The target is a response regulator receiver protein from Methanoregulaceae.

Its sequence: MRPPLKIFYMEDDSQLADLLDCRLKKLGYDVCGHADNAGAAVDGIRTSEPDIALLDIELQGRNEGIAVGDYLLNNTDIPFVYMTGHDESEILEQARRTVPDGFLLKPFDERQLRVAVEMAMRKD

The starting binder, a nanobody (VHH) of 115 residues: EVQLVESGGGLVQTGDSLRLSCAASGSTSGIDIMAWFRQAPGKQRELVARVSDKGRLKYADFAKVRFTISRDTAKQTVYLQMSSLRPEDTAVYYCAVRRRGTWYWGQGTQVTVSS

Folding the sequences together gives this model.
């Protein structure tokens, strides 16, 4: 029996965080941690050693999610997927430079979430 | 201490292919990422591609279609196959490896693509 994937997520809206947490658990994932700011996210990821991270691009009106993605690119081999409600090309271009393993456009359903995780975990 | 030797760079024409090689020697146990970066004049160094010891690949957007990274673990060597080269690919290409949390860098090999 394979253990479930360990997922860390970063989301500062408590209602959206609760919804995401519930959806991940329903899909059979192990939510190993979460954070609502970049500093706590980096610390939590280092401690929990997730298989994949889900990062909201904007935290508290700032693009702190991209800083976490940059940290993961340069310091880990952990796949990460950005979650964003934005269609602004400048923000998305900045995010692309961190070489993420996918994007989820809010709002998304359980199927879209599962597909994004599965695609990010692909080795080829 | 890890030593990196790049080879395969040179002057080519638009549309040509090149294969870069980088051999790692010295204290190579514990290398978990092998990568290629590039730096054009006046620009910041940027990732081209990387491969982990578990086989996980990452490519910059400009490289996804035209470049292929591969690793020969027995030789401790990483390759970058570049095809359909364009003048904007002109840069110094650096081999890099990460060993136990520390990055080691080659001296770079020049790739120049003429029109």
């Amino acid at each position: 029996m394979r253990p479930p994937l360990k997922i860390f997520y970063m989301e500062d809206d408590s209602q959206l965080a609760d919804l995401l947490d519930c959806r991940l658990k329903k899909l059979g994932y192990d939510v190993c941690g979460h954070a609502d700011n970049a500093g706590a996210a980096v610390d939590g990821i280092r401690t929990s050693e997730p298989d994949i991270a889900l990062l909201d691009i904007e935290l508290q009106g700032r693009n702190e999610g991209i800083a976490v993605g940059d940290y993961l690119l340069n310091n880990t081999d952990i796949p990460f997927v950005y979650m964003t409600g934005h269609d602004e090309s400048e923000i998305l271009e900045q995010a692309r430079r961190t070489v993420p393993d996918g994007f989820l456009l809010k709002p998304f359903d359980e199927r879209q979430l599962r597909v994004a995780v599965e695609m990010a975990m692909r080795k080829d | 201490e890890v030593q990196l030797v790049e080879s395969g760079g040179g002057l080519v024409q638009t549309g040509d292919s090149l294969r870069l090689s980088c051999a790692a020697s010295g204290s190579t146990s514990g290398i978990d990422i092998m990568a290629w970066f590039r730096q054009a004049p006046g620009k910041q160094r940027e990732l081209v591609a990387r491969v982990s010891d578990k086989g996980r690949l990452k490519y910059a957007d400009f490289a996804k279609v035209r470049f292929t990274i591969s690793r020969d673990t027995a030789k401790q060597t990483v390759y970058l196959q570049m095809s359909s080269l364009r003048p904007e690919d002109t840069a110094v290409y650096y081999c890099a490896v990460r060993r136990r949390g520390t990055w080691y860098w080659g001296q770079g090999t020049q790739v120049t693509v003429s029109s």

The site on the target spans helix residues R46, Y71, L73, N74, N75, R96 and A120, strand residue F80, and loop residues T76 to P79, V99 and D101. Numbering runs sequentially along each chain and follows no antibody scheme.

All structures and binding outcomes here are computed rather than measured. Each round makes substitutions in the best binder so far, called the template. The first template is the starting nanobody, which cannot be placed on the target with confidence.

## Round 1: S52Y/R98Q

Does S52Y/R98Q make the binder stick better to the target?

No, predicted binding gets worse. A small serine in CDR2 becomes a bulky aromatic, and CDR3 loses a positive charge. Neither design has a reliable placement, so contacts cannot explain the loss, and neither substitution can be blamed alone.

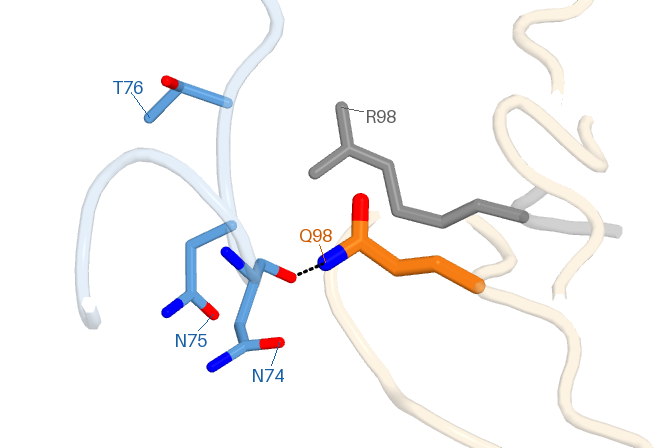
R98Q is shown near target N74, N75 and T76, with the old side chain gray, the new one orange and target residues blue. Dashes in these pictures mark polar contacts in a single prediction; the text goes by what most predictions agree on, which may be fewer bonds.

## Round 2: R56N

Does R56N send binding up, down or leave it flat?

Down, by prediction. Asparagine replaces a long, positive CDR2 side chain with a short, neutral amide. Reach or charge may matter, but the binder's position is too uncertain to tell.

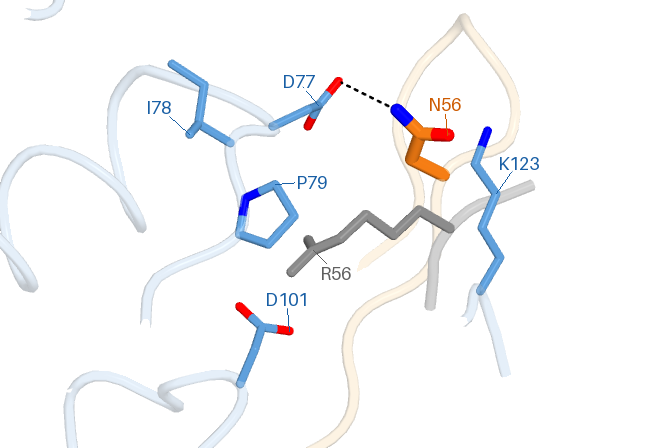
R56N is shown with target D77, P79 and D101.

## Round 3: R56K/Y59N

Is the R56K/Y59N variant likely to gain or lose affinity?

It is expected to lose affinity. Lysine preserves the charge at binder position 56, while asparagine removes an aromatic ring farther along CDR2. Either could be responsible, and there is no dependable complex to inspect.

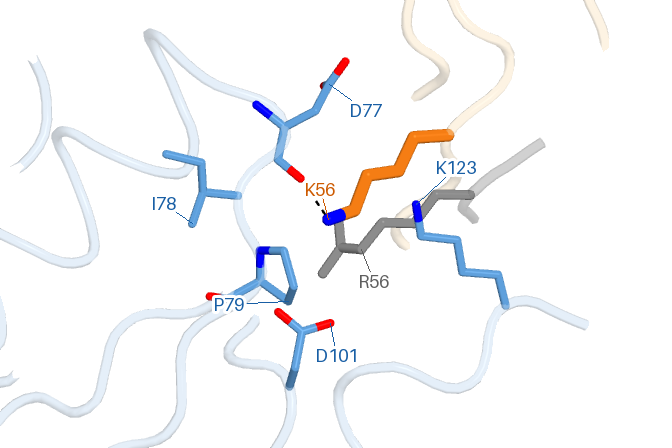
R56K is shown beside target D77, P79 and D101.

## Round 4: K58P

Does K58P weaken binding?

Yes, it is predicted to. Proline removes a positive charge from CDR2 and restricts its backbone. Both are plausible costs, though the unsettled placement offers no contacts to check them against.

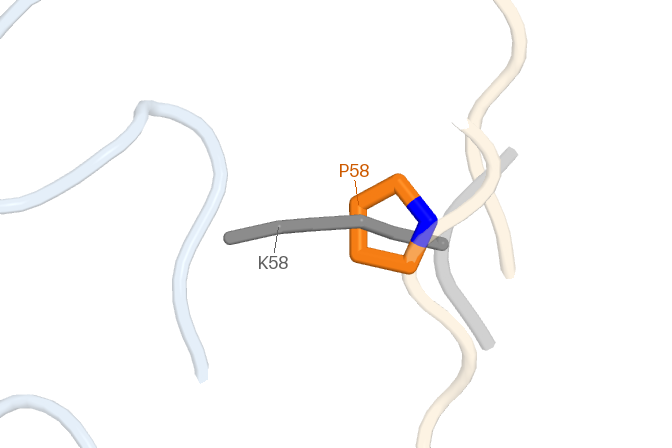
K58P is shown with the old binder laid onto the new pose and no target residue close enough to draw.

## Round 5: R56S

Does R56S make this nanobody a weaker binder?

Yes, weaker as modelled, and still without a clear placement. Serine, like asparagine, is shorter than arginine and uncharged, which suggests that polarity alone is not enough at this CDR2 position.

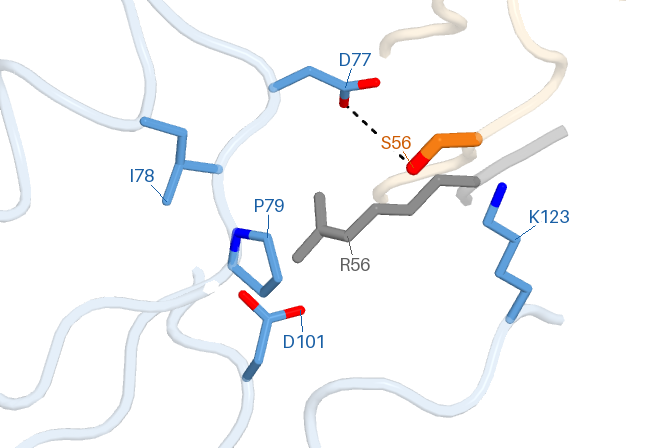
R56S is shown near target D77, P79 and D101.

## Round 6: S52R/R98T

Suppose S52R/R98T is introduced. What happens to binding?

It is expected to weaken. CDR2 gains an arginine while CDR3 loses one, so net charge stays the same. The location of the charge or bulk may matter, but no trustworthy contacts show how.

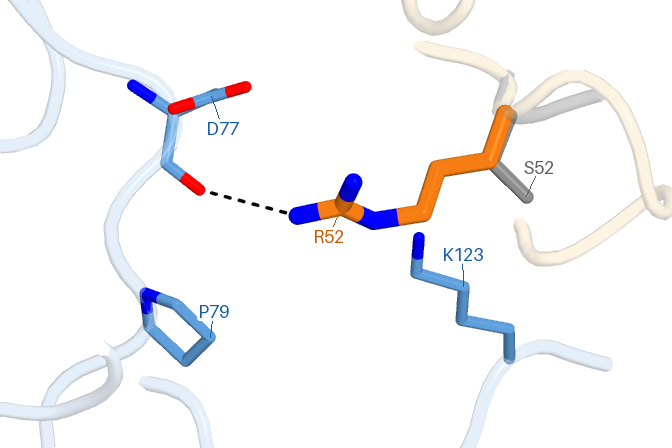
S52R is shown with target D77, P79 and K123, with the old binder laid onto the new pose.

## Round 7: R50S

Does R50S help the binder hold on to the target?

No, computed binding is worse. Serine removes most of the length and all of the charge of this CDR2 side chain. The complex remains too uncertain to interpret, and the starting nanobody is still the template.

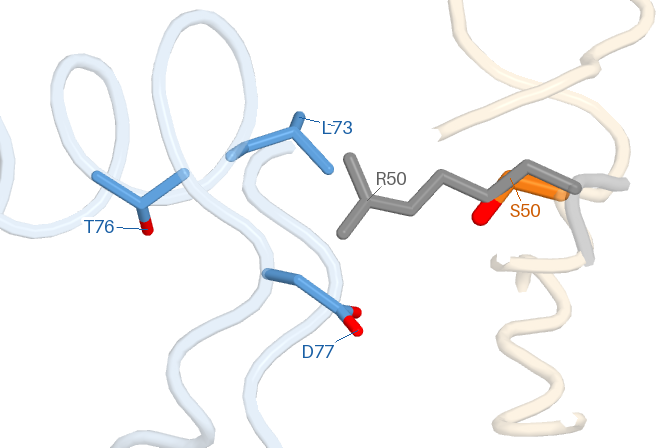
R50S is shown with target L73, T76 and D77.

## Round 8: L57Y

Up, down or flat: how does L57Y affect binding?

Up, according to the prediction. The binder now takes a definite position, with the new CDR2 tyrosine resting against target D124. A ring with a hydroxyl may suit that polar neighborhood, although leucine has no reliable contacts for comparison. L57Y joins the template.

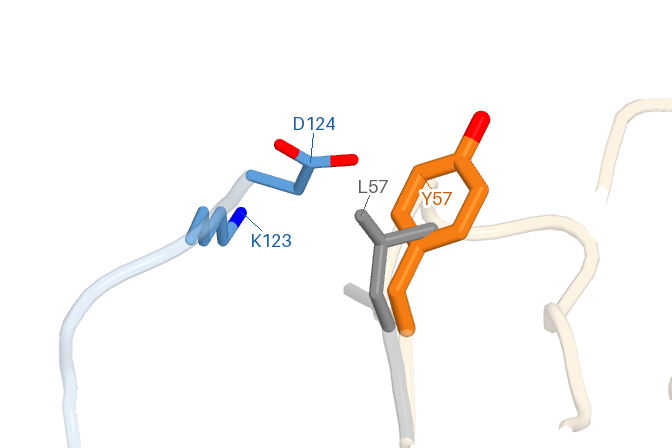
L57Y is shown beside target K123 and D124.

## Round 9: Y57W

Should Y57W be expected to gain or lose affinity?

It is predicted to lose affinity. The template's tyrosine lies against target D124, whereas the tryptophan variant cannot be placed reliably. An aromatic ring as such seems insufficient here, and the template keeps Y57.

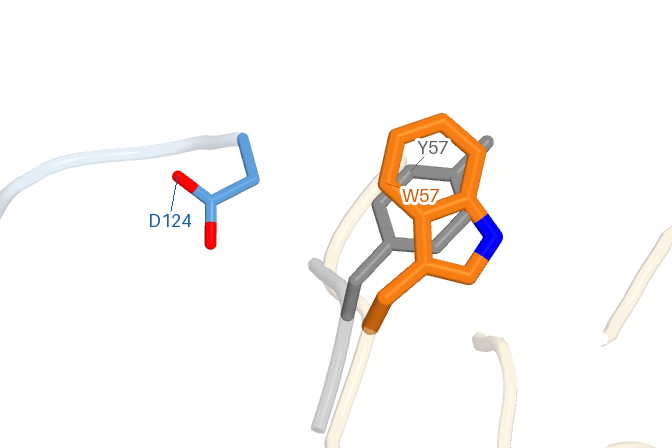
Y57W is shown next to target D124.

## Round 10: R50N

Does R50N weaken the interaction?

Yes, the predicted loss is large. In the template, binder R50 hydrogen-bonds to the backbone of target L73 and T76, lies against L73 and forms a salt bridge with D77. With asparagine, the placement becomes uncertain. A short, neutral amide probably cannot match arginine's combination of reach, hydrogen-bond donors and charge.

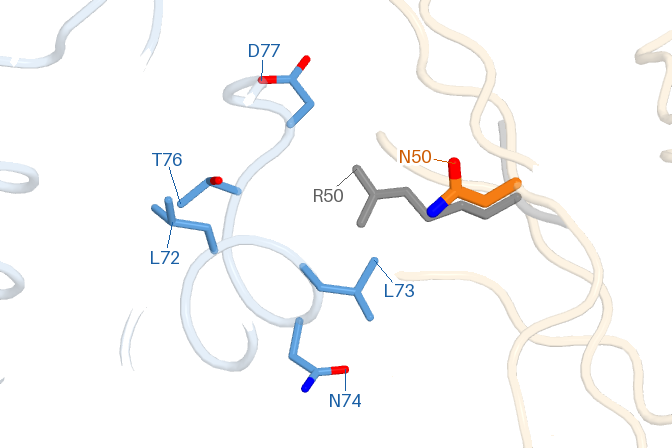
R50N is shown with target L73, T76, D77 and their neighbors.

## Round 11: S52R/Y59W

Does S52R/Y59W make this a weaker binder?

Yes, far weaker in the prediction. Binder S52 hydrogen-bonds to target D77 in the template, while Y59 only grazes target V99. Enlarging both CDR2 residues leaves no dependable placement. Arginine might crowd the spot where binder R50 already meets D77, but the tryptophan could also contribute.

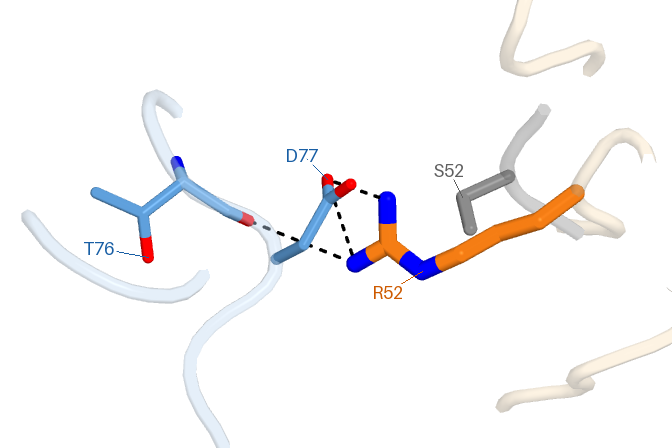
S52R is shown near target T76 and D77.

## Round 12: D32P/G101E

If D32P/G101E goes into the binder, what happens to binding?

It is predicted to improve greatly. Binder G101 in CDR3 has no lasting contact, but glutamate there forms a salt bridge with target R46, hydrogen-bonds to Y71 and rests against N75. A carboxylate is a natural partner for an arginine and a tyrosine hydroxyl. CDR1 position 32 makes no consistent contact before or after.

The interface shifts elsewhere too. Binder I33 settles against target N74 and N75, and binder K58 against target L73. Salt bridges from binder R56 to target D77 and from binder D61 to target R96 disappear, as does the hydrogen bond from binder R98 to the target's N75 backbone. This round alone cannot divide the credit, and both substitutions enter the template.

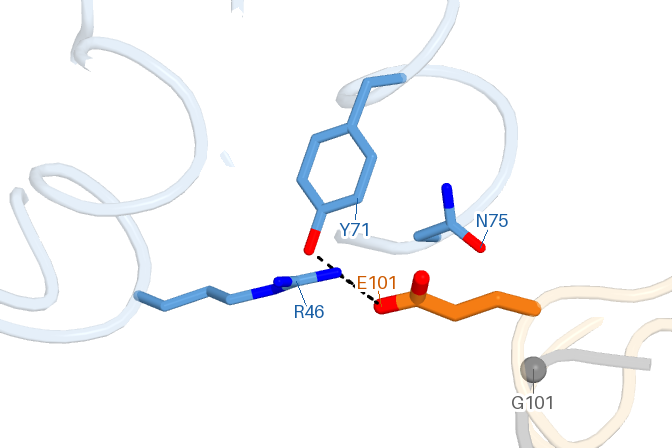
G101E is shown with target R46, Y71 and N75, with the old binder laid onto the new pose.

## Round 13: Y57K

Does Y57K make the binder stick better?

Yes, modelled binding improves. In the current template, this CDR2 tyrosine no longer has a steady partner on the target, and lysine finds none either, so contacts do not explain the gain. K57 is carried forward.

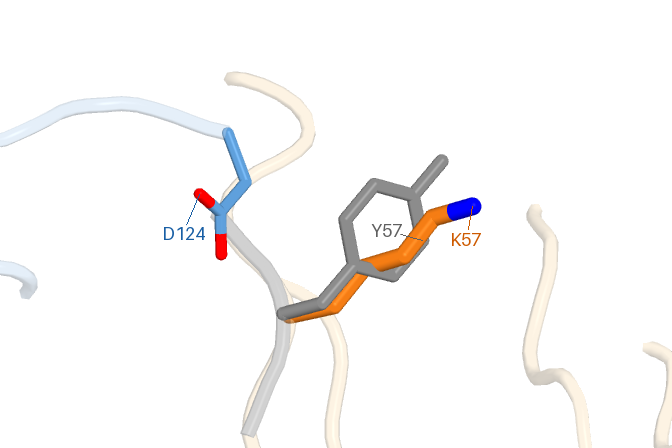
Y57K is shown with target D124.

## Round 14: I33V/K58L

Is binding up, down or flat with I33V/K58L?

Sharply down, as computed. The template's I33, in CDR1, sits against target N74 and N75. Its K58, in CDR2, lies along target L73 and V99, hydrogen-bonds to the V99 backbone and forms a salt bridge with target D101. The variant has no reliable placement. Leucine cannot supply lysine's polar interactions and valine offers less surface than isoleucine, so either or both may account for the loss.

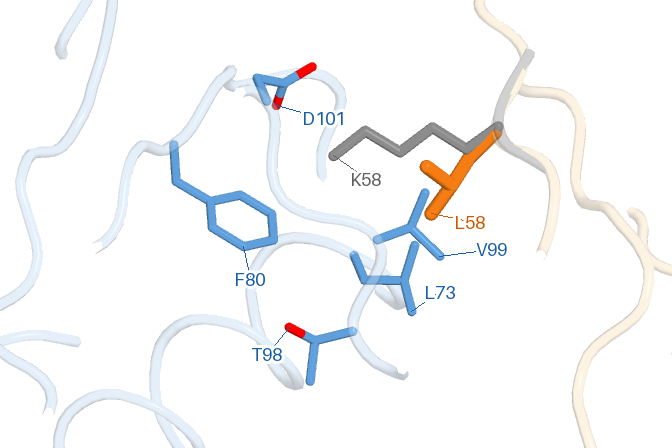
K58L is shown near target L73, V99 and D101, with the variant laid onto the earlier design's pose.

## Round 15: Y59V

Is Y59V likely to gain or lose affinity for the target?

Likely neither, as predicted affinity holds. Tyrosine and valine at this CDR2 position both just brush target V99, suggesting that the ring adds little to the interface. The template keeps Y59.

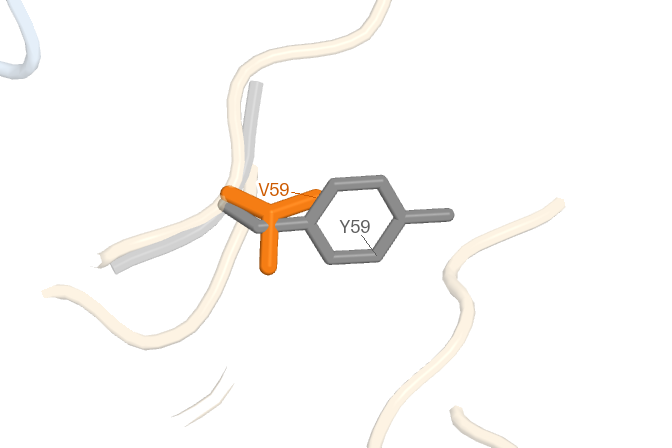
Y59V is shown with no target residue near enough to draw.

## Round 16: W103M

Does W103M weaken binding?

Yes, by a wide margin in the prediction. Binder W103 in CDR3 presses against target N74, which methionine hardly reaches. Binder R98 gains contact with target N75, but binder E101 loses its hydrogen bond to target Y71. The broad, rigid indole may both cover N74 and support the neighboring loop in a way that flexible methionine cannot.

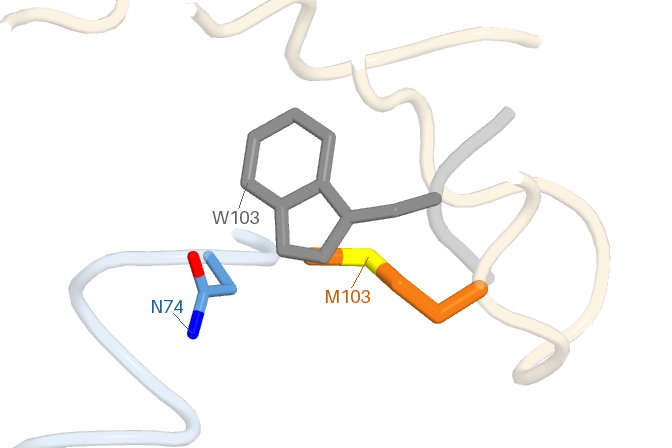
W103M is shown beside target N74.

## Round 17: E101G

Does E101G make the nanobody a weaker binder?

Yes, it is modelled as weaker. Glycine gives up the salt bridge to target R46 and the hydrogen bond to Y71, keeping only a faint touch on N75. Because binder P32 stays in place, this reversal isolates the glutamate and supports its part in the gain of round 12. It does not show whether the proline helps too. E101 stays.

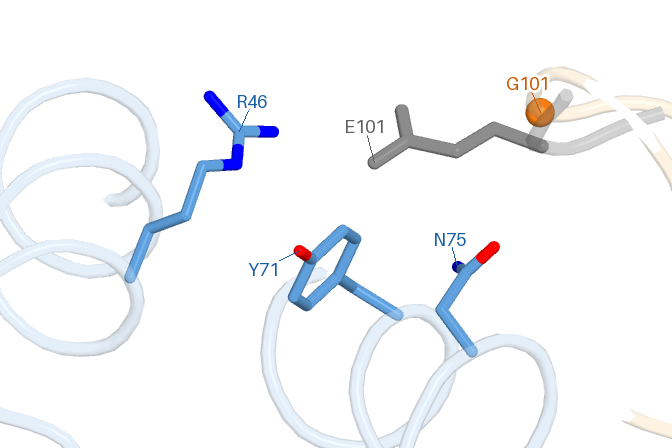
E101G is shown with target R46, Y71 and N75.

## Round 18: S29F/Y59V

Suppose the binder carries S29F/Y59V. What becomes of its binding?

Little change is expected. Neither serine nor phenylalanine at CDR1 position 29 engages the target consistently, and binder position 59 skims target V99 as before. Added hydrophobic bulk seems to bring little without a surface to meet. The template is unchanged.

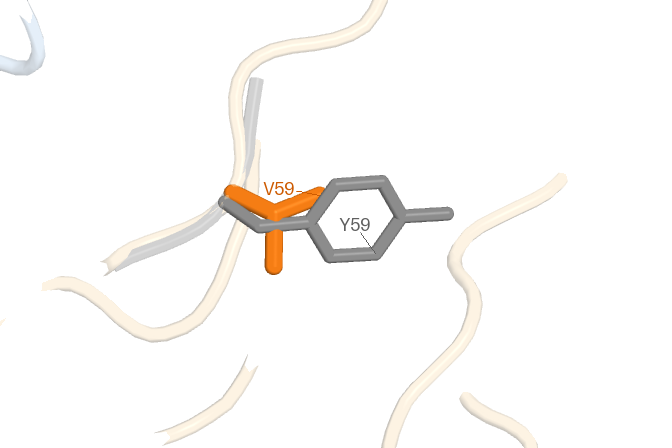
Y59V is shown without target residues, as none lies close enough.

## Round 19: R50T/Y59L

Does R50T/Y59L give the binder a better grip on the target?

No, predicted binding is far worse. The template's R50 links target L73, T76 and D77, while its Y59 lightly touches target V99, and the variant cannot be placed with confidence. Losing the arginine is the likelier cause, since R50S and R50N each hurt alone and Y59V is tolerated, but Y59L is not tested separately.

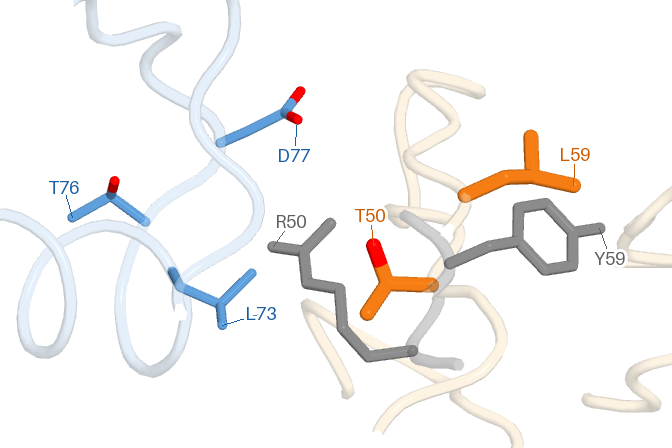
R50T/Y59L is shown with target L73, T76 and D77.

## What the target wants

The best design is the template from round 13. It carries D32P/L57K/G101E relative to the start, is predicted to bind far better, and has a confidently modelled interface.

Its sequence: EVQLVESGGGLVQTGDSLRLSCAASGSTSGIPIMAWFRQAPGKQRELVARVSDKGRKKYADFAKVRFTISRDTAKQTVYLQMSSLRPEDTAVYYCAVRRRETWYWGQGTQVTVSS

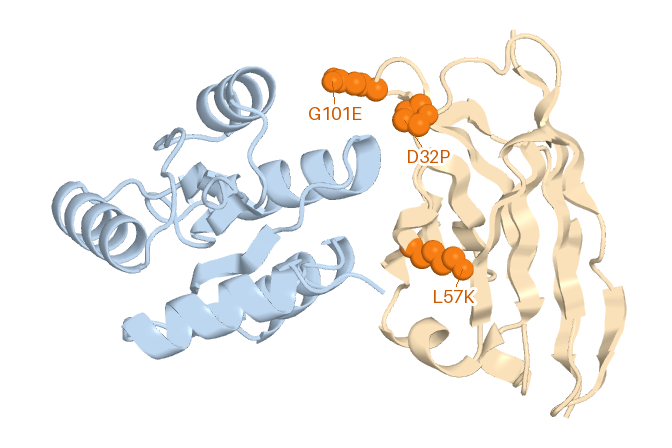
The whole final complex is shown with the target pale blue, the binder pale orange and the side chains that differ from the start as orange spheres.

In CDR2, the predictions favor long, positive side chains facing the target's acidic loop residues and exposed backbone. Binder R50 pairs with target D77 and bonds to the backbone of L73 and T76. Binder R56 and K58 both pair with target D101, with R56 also lying against target D77 and P79, and K58 against L73 and V99. The binder's small S52 adds a hydrogen bond to target D77.

Along the target's helices, the predictions favor glutamate at binder position 101 to meet target R46 and Y71, and tryptophan at 103 to cover target N74. Binder I33 rests against target N74 and N75, binder R98 hydrogen-bonds to the same pair, and framework L47 makes hydrophobic contact with target L73.

Binder position 59 tolerates valine, alone or with phenylalanine at 29, and lysine is favored at 57 for reasons the contacts leave open. The predictions argue against shortening and neutralizing R50 or R56, putting proline at 58, removing the acid at 101 or trading W103 for methionine. Bulky residues at 52, replacements for R98, valine at 33 and leucine at 58 also look unfavorable, though that evidence comes only from paired substitutions.